The target is a death-on-curing family toxin from a type II toxin-antitoxin system of Gemmatimonadota. Its sequence is: MRAEPRWLTESTLLAIHAQQIERFGGAHGVLDQNVVLSALARPQQRWSYDESANLADFAAAYLVGFARSQGFNDGNKRTGLACALVFLALNGAALHVNGAELYAITMKVATNQAGDVEVAAYLRERLP

The binder is a nanobody, starting from: QVQLVETGGGLVQPGGSLRLSCTASGFSISDDYVHWVRQAPGKGLEWLSGIYRGGGSIFYADSVKGRFTISRDNAKNTLYLQMNSLQPDDTAVYFCAKLDYLSLYTVRLYWGQGTQVTVSS

This is the structural model for those sequences.
Amino acid sequence: MRAEPRWLTESTLLAIHAQQIERFGGAHGVLDQNVVLSALARPQQRWSYDESANLADFAAAYLVGFARSQGFNDGNKRTGLACALVFLALNGAALHVNGAELYAITMKVATNQAGDVEVAAYLRERLP
Amino acid sequence: QVQLVETGGGLVQPGGSLRLSCTASGFSISDDYVHWVRQAPGKGLEWLSGIYRGGGSIFYADSVKGRFTISRDNAKNTLYLQMNSLQPDDTAVYFCAKLDYLSLYTVRLYWGQGTQVTVSS
């Protein structure tokens, strides 16, 4: 029997983004609500059609979805990373990785050098 | 050791009020980003409100804006959530939460055991 993960909600996403802007600077605000909601929905959609997908796949979907999008005025890459980490934490998974590595993979996603598969594989190797 | 302990939950009738407390140890709430979150049965985690160190900014989710008020007492290292005009949809376990970003090390999410709020006629 497959347990459904705890998903991020829009309110949680907006709180994560606000914290990223407050901590690291940038402009608050949503540039494109449809893009934000689409990125937010990606992991639940993956869950619905891929029974083999696990927490690493869902976290990767959040990271890639937000990091490649321009849904927020600022902090899209940082928000993508933060969403992935918060999702994993809410589901009882903790990454064993340094922040420089996390930032580097996020930058590769943003420059189209890594996608969902590569990020999921990376995360899977660093989950307990 | 970082710890967060929520108290003040209980049973309340629709339209009623409750005040939740979150006592922090192992860090100073005046120097950090601390939030209230909740989880209703069968729902995802909803981030309700937060007080941010920089600039003193306060965030509220649309679902609670105007009804809930976040505050803190730095001397007591305690975060508060005043909840007014409670409705059955506010029934949930309420947590205070801290998300630490360690730039070169680990990212940690801390939250307490939570406190149950039940709104029922």

Numbering runs sequentially along each chain and follows no antibody scheme. The site is mostly helical: one target helix presents Ala15, Gln19, Glu22, Arg23 and Phe24, while another offers Arg78 and a nonpolar stretch from Leu81 to Leu90. All structures and outcomes here are computed, and no binding has been measured. Each design is made from the best one so far, the incumbent, and compared with it.

Carrying Y101F, the binder is predicted to attach more firmly. In CDR3, Tyr101 lies against target Gln20 and Arg23. Phe101 keeps the backbone hydrogen bond to Arg23 but rests on target Gln19, Phe24, Ala82 and Val86. Losing the hydroxyl probably lets the ring settle into less polar surroundings. This design becomes the incumbent.

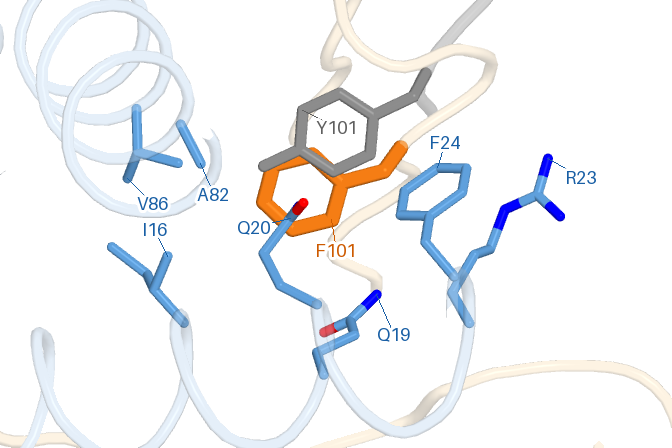
Y101F, with the old side chain gray, the new one orange, and target residues including Phe24, Ala82 and Val86 blue. Here and below, any dashes link polar atoms that lie close in one sampled model; the text follows the consensus of the predictions, so the two can differ.

If S57R/F101R/L104M is made, binding is likely to be far poorer. In the incumbent, Ser57 hydrogen-bonds to target Glu22 and Leu104 touches target Phe24 and Arg78. The variant cannot be placed reliably, so its contacts are unknown. A charge in the nonpolar seat of binder Phe101 is one plausible cause.

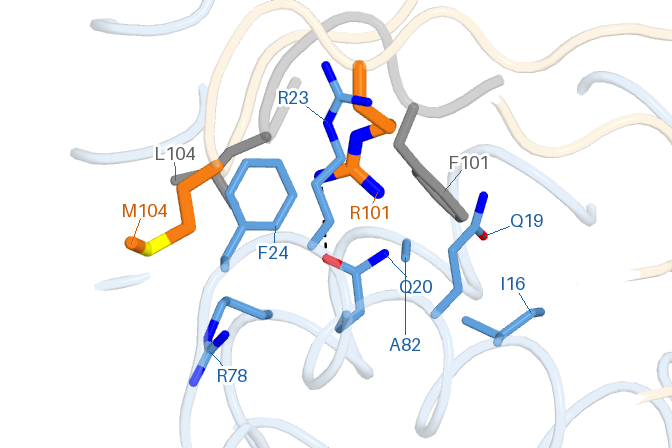
F101R and L104M beside target Arg23, Phe24, Arg78 and Ala82.

Under R53N/F59V/L99N, predicted affinity goes down sharply, and no dependable pose emerges. Binder Arg53 only grazes target Glu22, but Phe59 covers target Leu14 and Ala15, while Leu99 meets target Val86 and forms a backbone hydrogen bond with Gln19. Shrinking one hydrophobic side chain and making another polar may together remove too much packing.

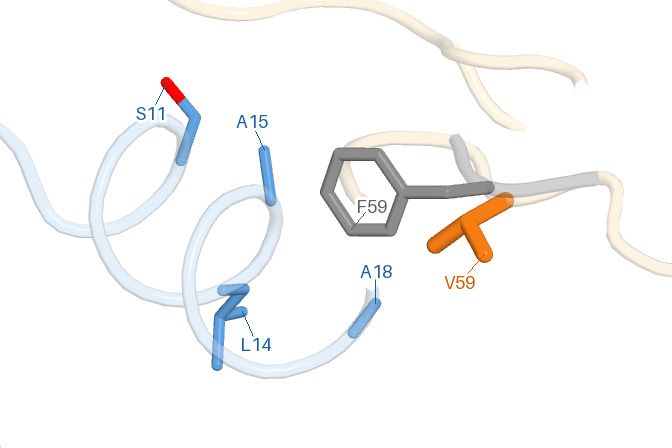
F59V laid onto the incumbent's pose, near target Ser11, Leu14, Ala15 and Ala18.

With S103M/L104G/V107E, the binder is expected to attach much less firmly. Its placement is again uncertain. Binder Ser103 hardly reaches target Phe24, whereas glycine at 104 deletes a side chain lying on Phe24 and Arg78. Glutamate at 107 puts a charge where valine meets target Leu85 and Val86, which could be costly to bury.

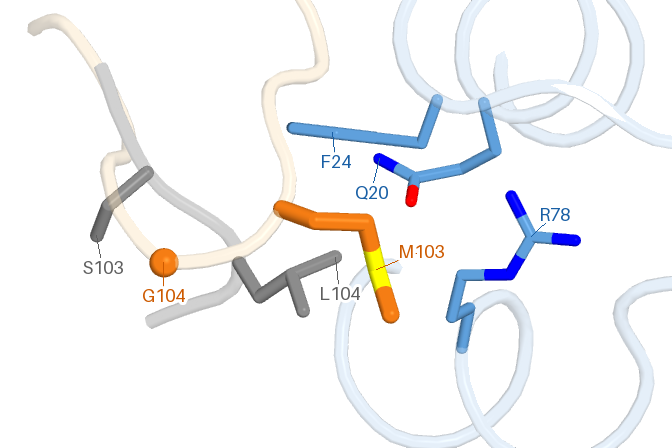
L104G and S103M laid onto the incumbent's pose, with target Gln20, Phe24 and Arg78.

If Y52K/L104E is introduced, binding is likely to be better. In CDR2, Tyr52 lies against target Gln19 and Glu22; Lys52 gives up Gln19 but forms a salt bridge with Glu22. Binder Glu104 stays on target Phe24 and loses the leucine's contact with Arg78. The new charge pair is an appealing explanation, though neither mutation is tested alone. Both pass into the new incumbent.

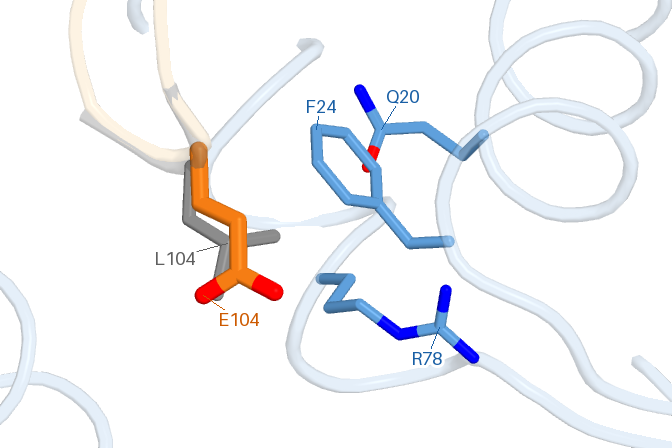
L104E next to target Gln20, Phe24 and Arg78.

Under H35Q/F101I, computed affinity falls steeply. The incumbent's His35, in CDR1, hydrogen-bonds to target Gln19, and its Phe101 reaches target Ala82 and Val86. Glutamine may miss the histidine's geometry, and branched isoleucine may fit poorly in the ring's place, but there is no trustworthy pose to check.

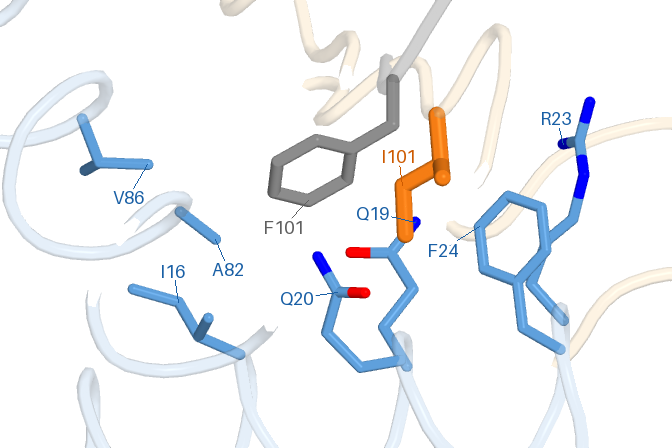
F101I among target Gln19, Phe24, Ala82 and Val86.

Carrying K52H/Y105L, the binder is modelled as holding far less firmly. His52 replaces the salt bridge to target Glu22 with a hydrogen bond. Binder Tyr105 spans target Leu81, Gly99, Leu102 and Tyr103, of which leucine retains only Gly99 and Tyr103. Framework Leu45 also loses its backbone hydrogen bond to target Thr9, so the cost may be spread across the interface.

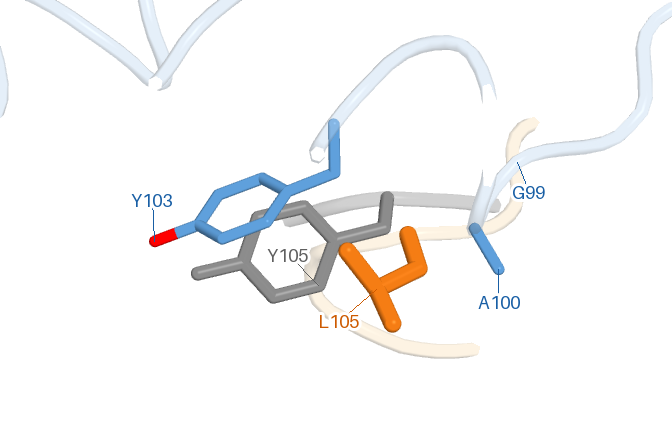
Y105L, with the old binder laid onto the new pose, near target Gly99, Ala100 and Tyr103.

If F59I/Y105T is made, binding is expected to be poorer. Binder residue 59 shifts from target Ala15 and Ala18 to Leu14. Thr105 keeps target Gly99 and Leu102 but no longer reaches Leu81 or Tyr103. The smaller side chains appear to cover these patches less well than the rings do.

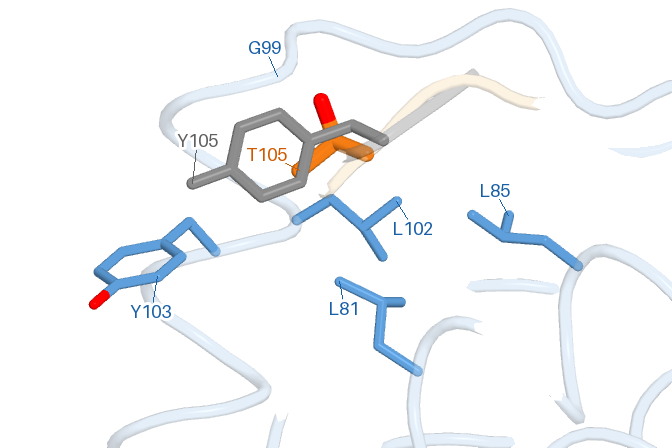
Y105T against target Leu81, Gly99, Leu102 and Tyr103.

Under F59S/E104Q, modelled affinity goes down. Ser59 makes no stable contact, giving up the phenylalanine's hold on target Ala15 and Ala18. Gln104 keeps target Phe24 and adds both Arg78 and a backbone hydrogen bond to Gln20. Since position 104 gains contacts, the missing ring is the likelier cause, although the lost charge could also matter.

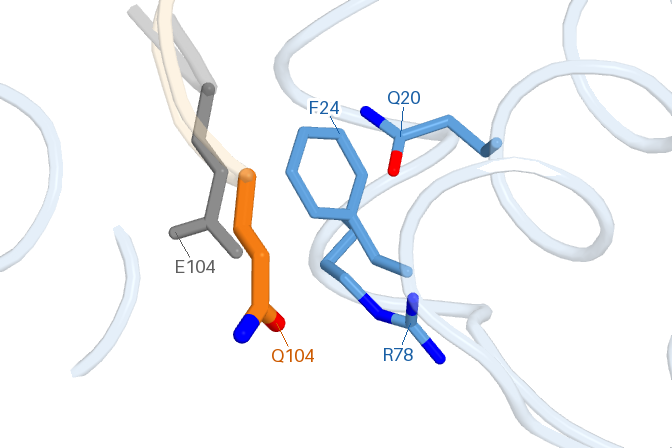
E104Q beside target Gln20, Phe24 and Arg78.

With Y33L/I58L/Y105F, the binder is predicted to attach much more weakly. Leu33 retains target Gln19 and Glu22 but loses the tyrosine's contact with Arg23. Leu58 touches only target Ala18, where isoleucine also meets Gln19 and Glu22. Phe105 keeps the same partners as Tyr105, so the visible losses lie along the target's Gln19 helix, though a role for the hydroxyl at 105 is not excluded.

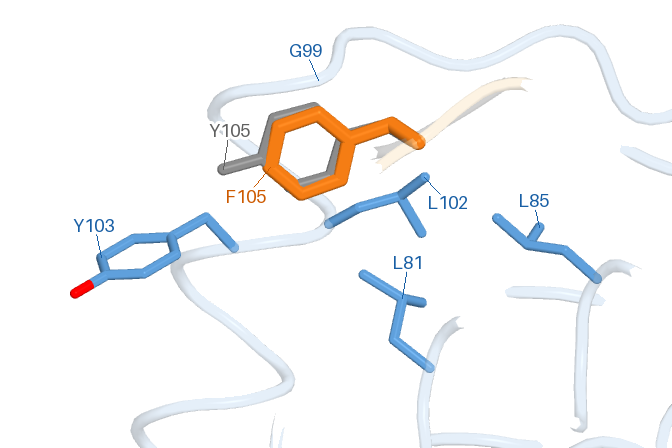
Y105F with target Leu81, Gly99, Leu102 and Tyr103.

If L99I/F101A/Y105F is introduced, binding is likely to be much poorer. Ile99 and Ala101 preserve the backbone hydrogen bonds to target Gln19 and Arg23, but alanine falls short of target Ala82 and Val86. Phe105 this time trades target Gly99 and Leu102 for Arg78 and Thr106. Emptying the seat of binder Phe101 plausibly contributes.

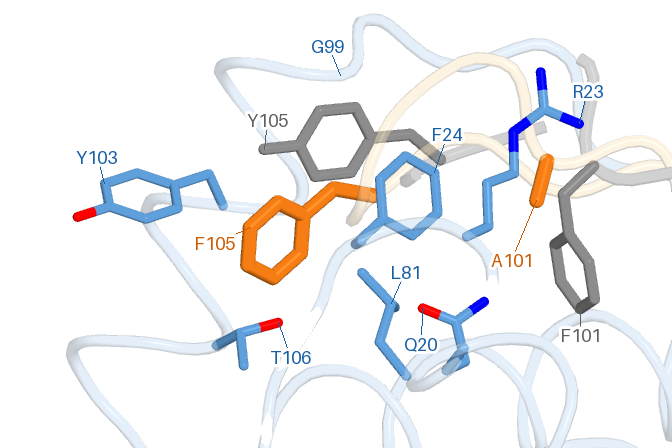
Y105F and F101A near target Arg23, Phe24, Leu81 and Tyr103.

Under H35I/E104M, predicted affinity drops a long way. Ile35 cannot make the histidine's hydrogen bond to target Gln19 and finds no lasting partner. Met104 adds target Arg78 to the existing Phe24 contact, which suggests that the damage comes more from position 35.

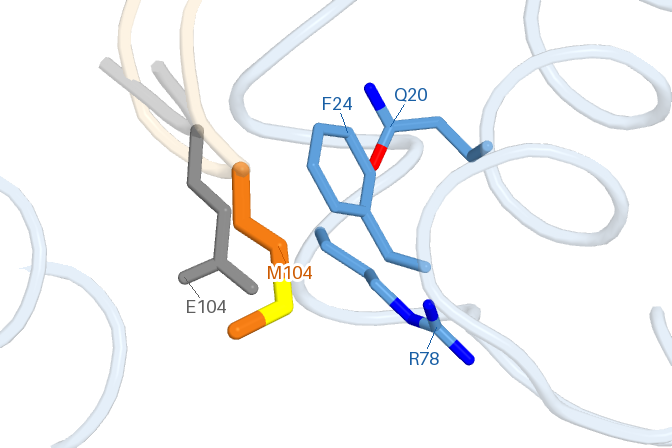
E104M alongside target Gln20, Phe24 and Arg78.

Carrying Y33E/E104Y, the binder is expected to hold far less firmly, and its position on the target is unresolved. Glutamate at 33 removes a ring lying across target Gln19, Glu22 and Arg23, and might be repelled by Glu22. Tyrosine at 104 could also crowd target Phe24.

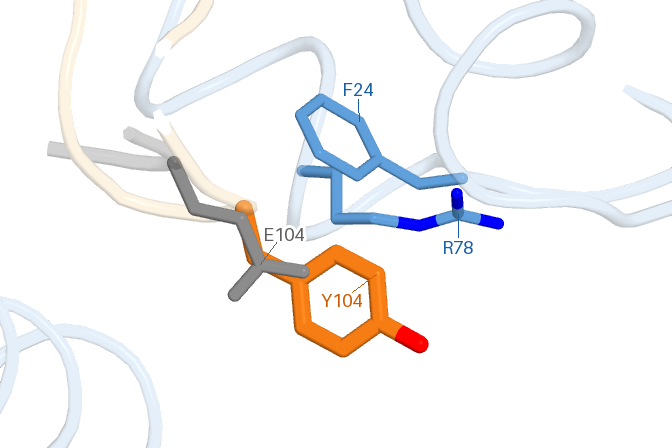
E104Y by target Phe24 and Arg78.

If I58L/L102P/S103N is made, binding is likely to be better. Here Leu58 keeps the isoleucine's contacts with target Ala18, Gln19 and Glu22, so leucine is tolerated despite its earlier appearance in a losing design. Binder Leu102 only brushes target Arg23, whereas Pro102 makes a backbone hydrogen bond to it; Asn103, like serine, scarcely meets target Phe24. Nearby, binder Glu104 gains a salt bridge with target Arg78. Proline may hold CDR3 in a favorable shape, but the mutations are not separated, and all three join the incumbent.

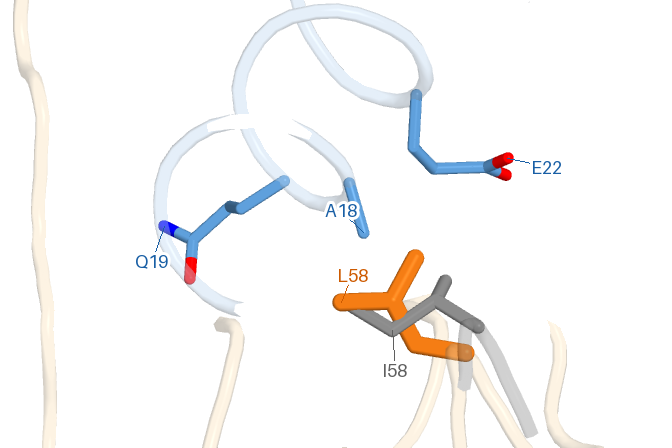
I58L against target Ala18, Gln19 and Glu22.

Under H35R, computed affinity goes down sharply. Arg35 still hydrogen-bonds to target Gln19, yet binder Trp47 loses its packing against target Ser11 and Ala15, and Tyr33 loses target Arg23. The longer, charged side chain seems to unsettle its neighbors, so the hydrogen bond alone is not enough.

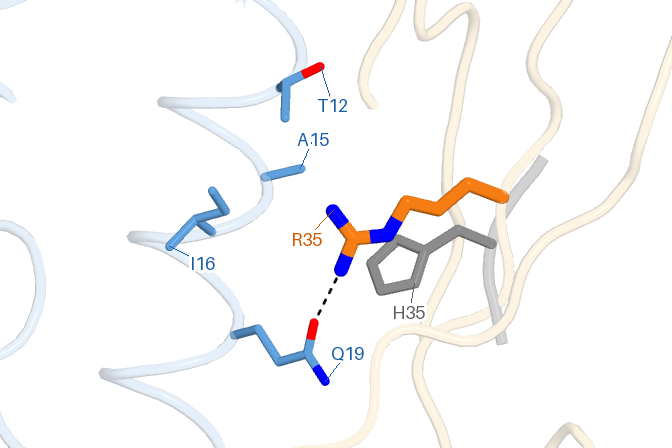
H35R among target Thr12, Ala15, Ile16 and Gln19.

The best design carries Y52K/I58L/Y101F/L102P/S103N/L104E and is predicted, with a confidently modelled interface, to bind far better than the start: QVQLVETGGGLVQPGGSLRLSCTASGFSISDDYVHWVRQAPGKGLEWLSGIKRGGGSLFYADSVKGRFTISRDNAKNTLYLQMNSLQPDDTAVYFCAKLDFPNEYTVRLYWGQGTQVTVSS

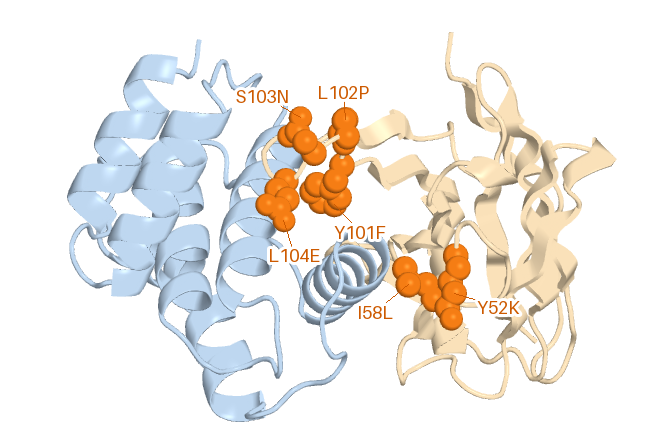
The final complex, with the target pale blue, the binder pale orange and the mutated side chains as orange spheres.

The predictions favor a binder that follows the target's Gln19 helix closely while CDR3 covers the nonpolar surface beside it. The clearest preferences, from single mutations, are phenylalanine over tyrosine at binder 101, facing target Ala82 and Val86, and compact histidine over arginine at 35, facing target Gln19.

Combined mutations suggest keeping the binder's aromatic Tyr33, Phe59 and Tyr105 and its hydrophobic Leu99 and Val107. They also support Pro102, Glu104 opposite target Arg78, and Lys52 opposite target Glu22, although that last pair touches without a salt bridge in the final model. Framework Leu45, Trp47 and Trp111 make contacts too but remain untested. The changes to avoid are smaller side chains in place of the rings, charges facing the target's nonpolar stretch, and replacements for binder His35.